# Substitutions in a minibinder against a redoxin domain-containing protein

The target is a redoxin domain-containing protein.

Target sequence: MAVEVGDEAPDFTLVDEENVQVRLSDLRGRNVVLLFYPFDFSPVCTTELKEITRTRGRYDAAGAEVFGVSVDSWFTHRAFKRDEQLSARLLADFHPKGAVASRYGAYVDEAGFATRLTFVIDSKGIVRRKVVSSVPEARNAEEYLEALADCPL

Starting minibinder: DRPLSREEAKRRAEEFLREEFPDNPEAQRLFRKYVKANLDGLGSLTESELEEPARFYKIVFNQ

All structures and changes in binding described here come from computation, and none has been measured.

## L42P+P53L+A54K+F56K

Binder L42 rests against target S73, F75 and F94, and binder P53 against target F39. Binder F56 sits among target P38, F39, S42, F113 and V135, while A54 has no steady partner.

This variant ranks far lower than the starting design, which remains the incumbent. No reliable bound arrangement emerges. A charge in the largely hydrophobic site of F56 is a plausible cause, though the other substitutions may contribute.

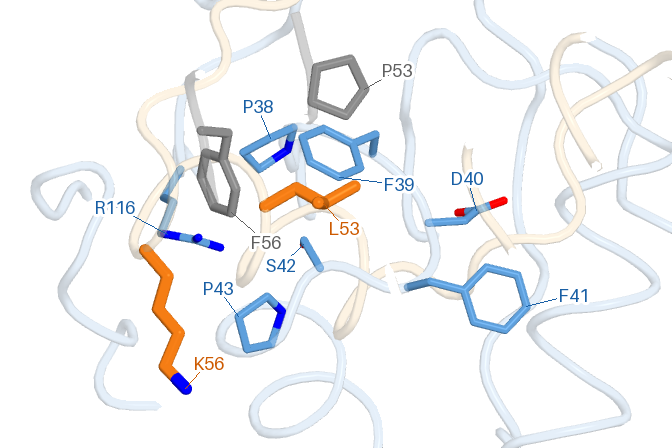
F56K and P53L are overlaid on the earlier pose near target P38, F39 and S42, with old side chains gray, new ones orange and target residues blue. Only one of the repeated predictions is pictured each time, with dashes for its possible hydrogen bonds; some don't hold up in repeat predictions, and the text doesn't count them.

## L30H+Y34W

On binder helix 2, L30 touches target F41 and P43, and Y34 touches target F39 and F41.

The ranking is about level, so the incumbent stays. Binder H30 hydrogen-bonds to the target F41 backbone, and W34 to target D72. However, binder Y57 loses its own bond to that backbone, so gains and losses may cancel.

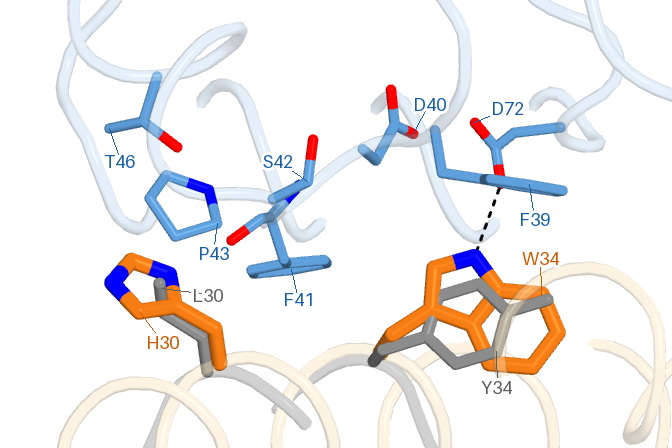
Y34W and L30H appear beside target F39, F41, P43 and D72.

## E52S+Y57W

On binder helix 3, E52 forms a salt bridge with target K97 and touches A111 and G112. Binder Y57 meets target F39 and hydrogen-bonds to the F41 backbone.

The pair ranks higher and becomes the incumbent. Binder S52 bonds to the target A111 backbone, W57 lies against target F41 and S42, and binder Y34 gains a hydrogen bond to target D72. The larger ring may seat the helices well enough to offset the lost salt bridge.

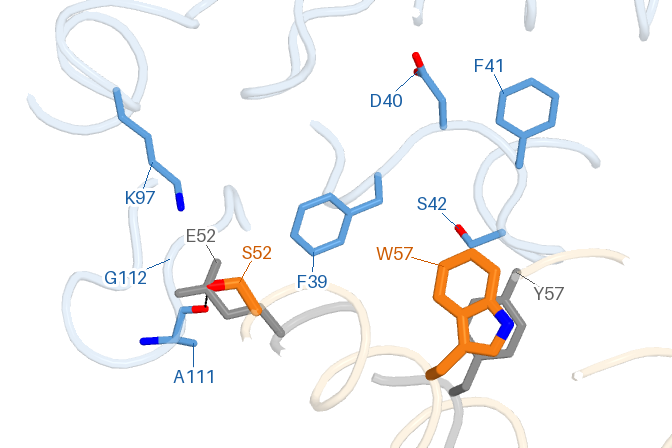
E52S and Y57W are shown with target F41, S42, K97 and A111.

## Y34K+S52I

Binder Y34 now contacts target F39, F41 and T76 besides bonding to D72, and binder S52 holds the target A111 backbone.

This combination ranks lower. K34 makes a salt bridge with target D72 but no longer reaches T76, while I52 trades its hydrogen bond for contact with target F39 and G112. Charge pairing may be a poor replacement for an aromatic ring's broad surface.

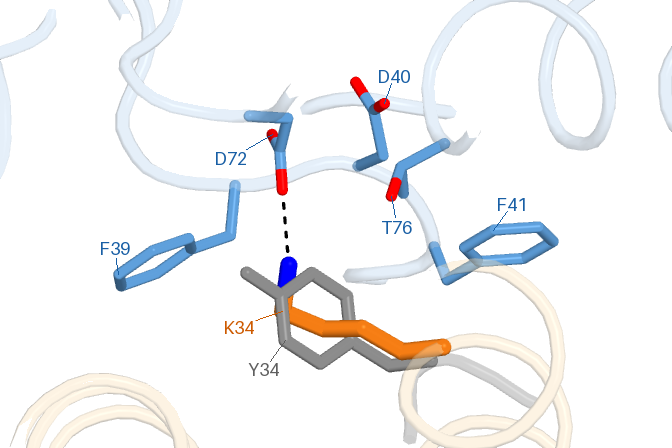
Y34K is shown near target F39, F41, D72 and T76.

## G41K+S52G

Binder G41, on helix 2, only grazes target F75, and binder S52 bonds to the target A111 backbone.

The variant ranks far lower and cannot be placed on the target with confidence. Lysine may crowd a close approach that glycine allows, while glycine at 52 removes a hydroxyl and may loosen helix 3.

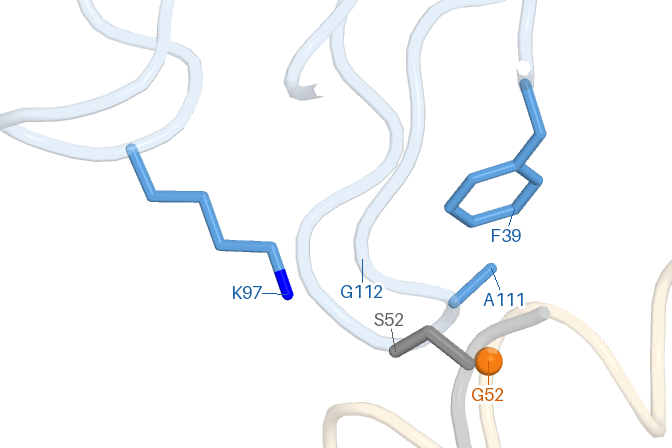
S52G appears with target F39, K97, A111 and G112.

## L42I+R55A

Binder L42 leans on target F75 and F94, and R55, on binder helix 3, hydrogen-bonds to the target A111 backbone.

The result ranks far lower. I42 touches target S73 and F94 but leaves F75, and A55 has no steady contact. Binder N38 also loses its bond to target T76. Isoleucine branches nearer the backbone and may shift helix 2, although losing the arginine could matter as much.

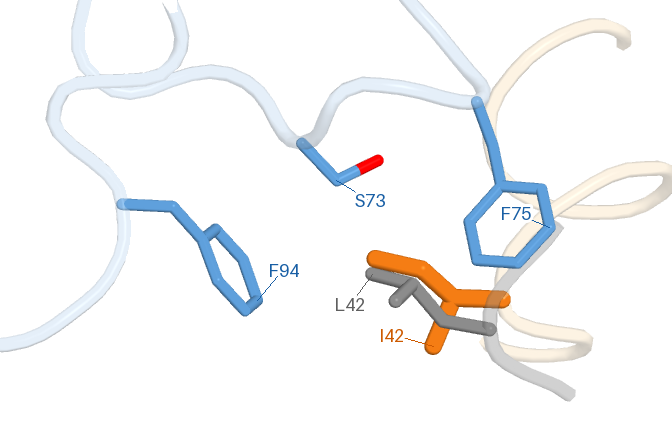
L42I is drawn beside target S73, F75 and F94.

## N38T+V60I

N38, on binder helix 2, touches and hydrogen-bonds to target T76. V60, on binder helix 3, contacts target P43.

Together these rank higher and are carried forward. T38 keeps the bond to target T76, while I60 only brushes target V135. Binder S52 gains a hydrogen bond to target K97, and R55 one to the target E110 backbone. The substituted residues' own contacts do not explain the gain, which may reflect a small repositioning.

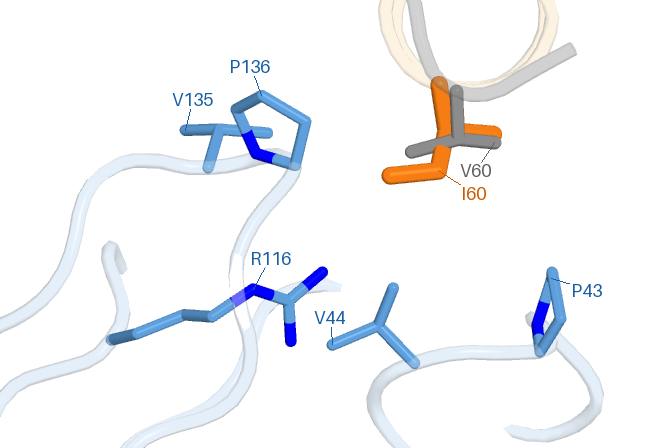
V60I is shown among target P43, V44 and V135.

## E7S+E19R+E49Q+S52E

E7 and E19, on binder helix 1, have no steady target contacts. Binder E49 skims target F94, and S52 hydrogen-bonds to target K97 and the A111 backbone.

This variant ranks higher and takes over as incumbent. E52 restores the salt bridge with target K97, although binder R55 loses its bonds to the target backbone. S7, R19 and Q49 add no contacts. The salt bridge is the most visible explanation, but removing the other glutamates could also help through overall charge.

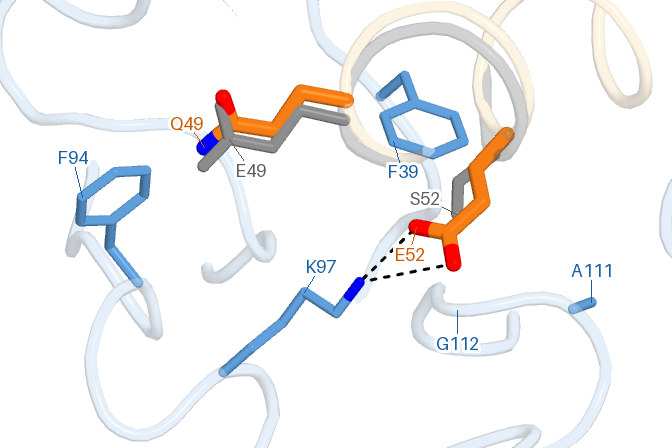
S52E and E49Q appear near target F94, K97 and A111.

## T38A+F56P

Binder T38 bonds to target T76, and binder F56 fills the site lined by target P38, F39, S42, F113 and V135.

The pair ranks far lower, with no dependable model of the complex. Alanine lacks the bonding hydroxyl, and proline removes a large ring and probably distorts helix 3, since it has no backbone NH to donate.

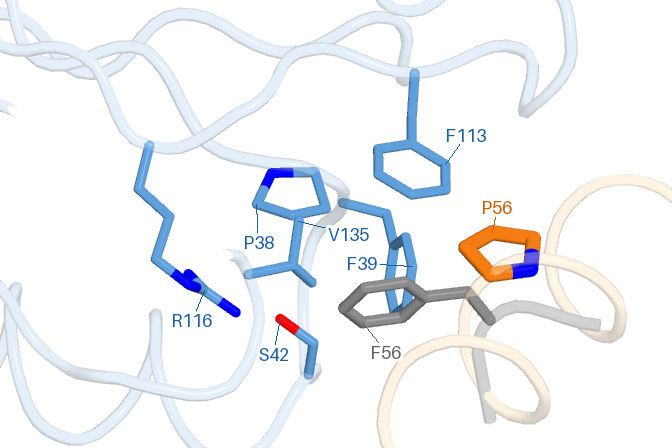
F56P is drawn with target P38, F39, F113 and V135.

## K33I+P53I

K33, on binder helix 2, lies along target F41 and forms a salt bridge with D83. Binder P53 touches target F39.

This variant ranks far below the incumbent, and its placement is uncertain. Lysine offers both a nonpolar stem and a charged tip, and isoleucine can imitate only the stem. Extra bulk at 53 may also fit poorly.

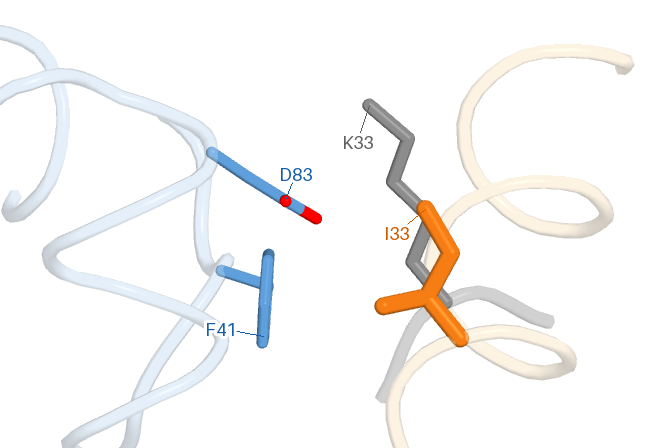
K33I is shown beside target F41 and D83.

## F21Y+L42E

F21, in a binder loop, has no steady target contact, while binder L42 meets target F75 and F94.

The substitutions rank lower. Y21 stays out of the interface. E42 hydrogen-bonds to target S73 but leaves F75, and binder Y34 loses packing against target F39, D40 and D72. As with I42, giving up F75 accompanies disturbance along helix 2, suggesting that leucine's shape matters.

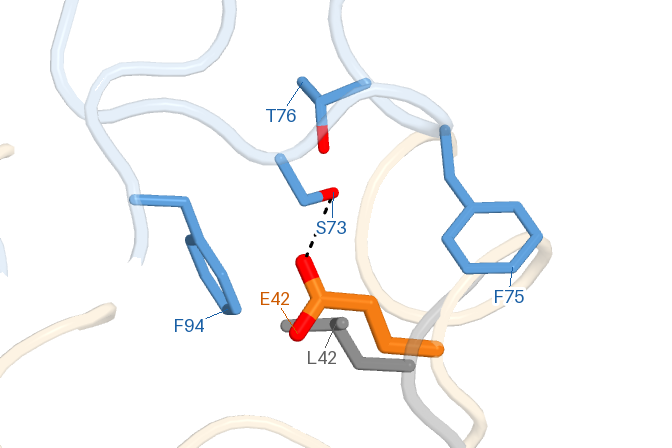
L42E appears with target S73, F75 and F94.

## Y34E+Q63R

Binder Y34 contacts target F39, D40, F41 and T76 and bonds to D72. The binder's last residue, Q63, touches target P136.

The ranking is far lower, and no convincing pose is found. Glutamate would put a negative charge beside target D40 and D72, making repulsion a likely cause, though Q63R is not tested separately.

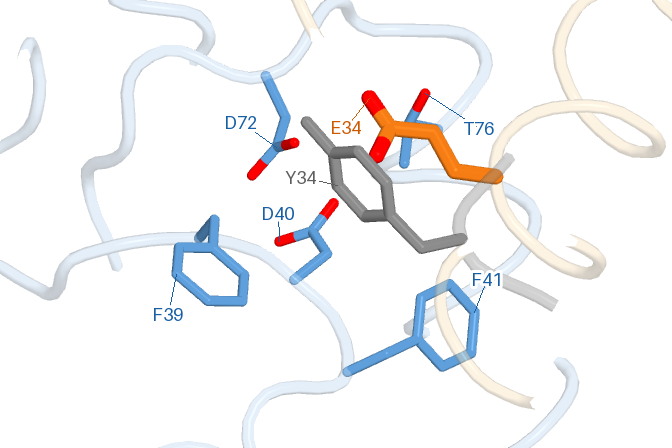
Y34E is drawn near target F39, D40, F41 and D72.

## Y34T+P53V

Binder Y34 and P53 approach target F39 from different helices, and the tyrosine also bonds to target D72.

This pair ranks far lower, leaving the bound geometry unresolved. Threonine is probably too short to cover the tyrosine's site, and valine may change how helix 3 meets target F39.

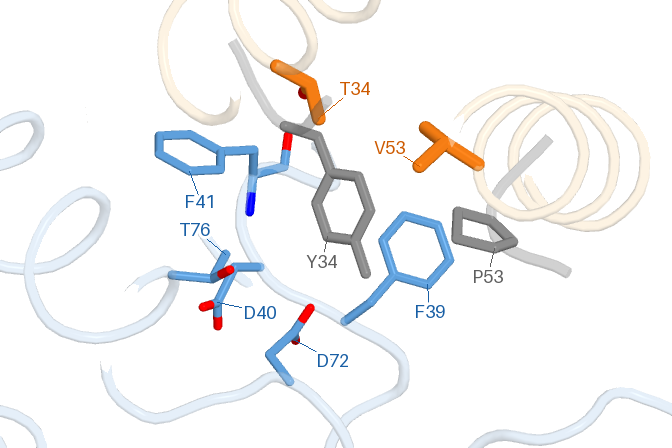
Y34T and P53V are shown with target F39, F41 and D72.

## T38N+E52G

Binder T38 bonds to target T76, while binder E52 pairs with target K97 and touches A111.

The variant ranks lower. N38 still bonds to target T76, but G52 makes only glancing contact with target F39. The missing salt bridge and glycine's flexibility in a helix are plausible costs.

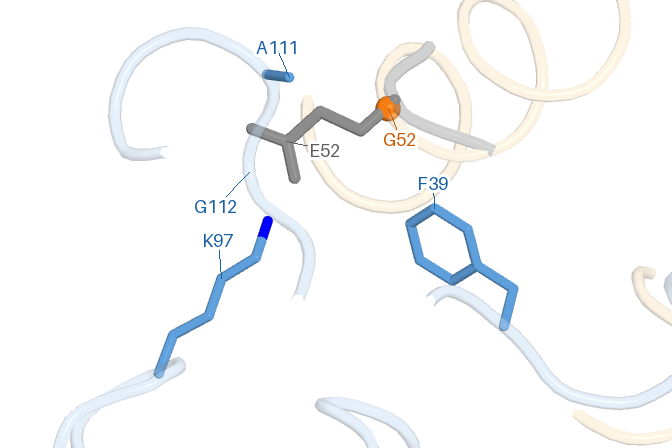
E52G appears near target F39, K97 and A111.

## Q49Y+Q63V

Q49, on binder helix 3, lightly touches target F94, and binder Q63 rests on target P136.

These substitutions rank below the incumbent. Y49 gains packing against target F94 and K97, while V63 has no steady contact. The loss at the terminus may outweigh the gain, but the contacts do not settle it.

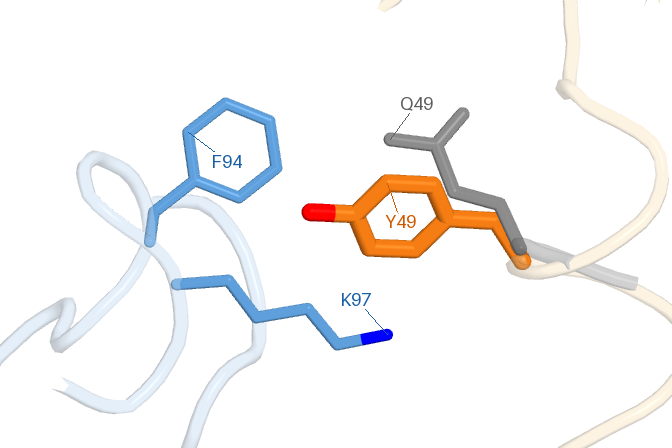
Q49Y is shown beside target F94 and K97.

## P53L+F61D

On binder helix 3, P53 touches target F39 and F61 covers target P43.

The variant ranks far lower and yields no trustworthy pose. Aspartate is a poor partner for proline's nonpolar ring. Every variant replacing P53 has lost a clear pose, hinting at a tight fit there, though each also carries other substitutions.

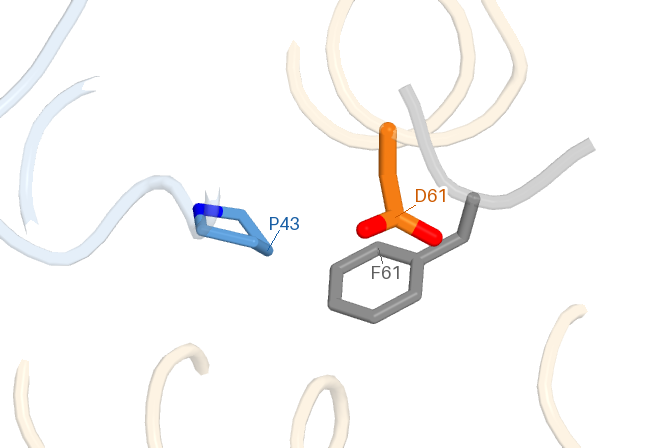
F61D is drawn next to target P43.

## Y34A+E52K

Binder Y34 spans target F39, D40, F41, D72 and T76, and binder E52 forms the salt bridge with target K97.

This combination ranks far lower. A34 reaches only target F41. K52 bonds to the target E110 backbone and still touches A111, but the salt bridge is gone. Lost aromatic packing and a like charge near target K97 probably both hurt.

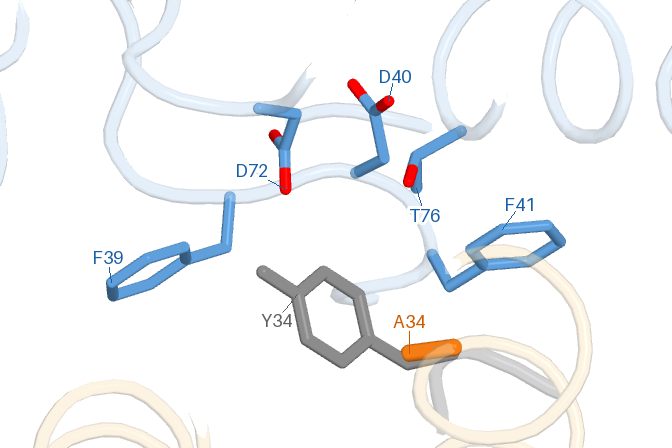
Y34A appears with target F39, F41, D72 and T76.

## The final design

The best design carries E7S+E19R+N38T+E49Q+Y57W+V60I, with position 52 back at its original glutamate. It ranks far higher than the start in predicted binding, and its interface is modelled with confidence.

Final sequence: DRPLSRSEAKRRAEEFLRREFPDNPEAQRLFRKYVKATLDGLGSLTESQLEEPARFWKIIFNQ

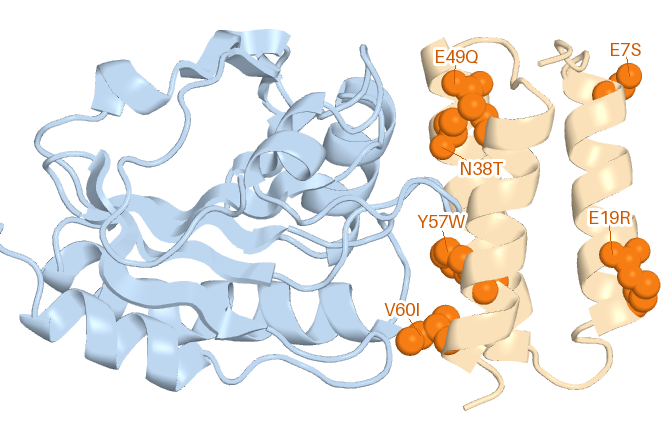
The final complex has the target in pale blue and the binder in pale orange, with side chains that differ from the start as orange spheres.

## What this target wants from a binder

Because substitutions always come in groups, preferences at single positions are inferences. On binder helix 2, the predictions favor a large aromatic at 34 that covers target F39 and F41 and donates a hydrogen bond to D72. Tyrosine does this, and tryptophan appears tolerated. Around it, they favor lysine at 33 for target D83, a hydrogen-bonding residue such as threonine at 38 for target T76, and leucine at 42 for target F75 and F94.

On binder helix 3, they favor glutamate at 52 for target K97, with serine a workable alternative, proline at 53 against target F39, and phenylalanine at 56 among target P38, F39, F113 and V135. Binder W57 covers target F41 and S42. In the final model, binder I60 reaches target P43, V44 and V135, with binder F61 also against P43.

The predictions argue against short or charged residues at binder position 34, charges at the hydrophobic positions 42, 56 and 61, isoleucine at 42, glycine at 52 and proline at 56. A new hydrogen bond or salt bridge is not expected to help reliably when it costs packing against the target's phenylalanines.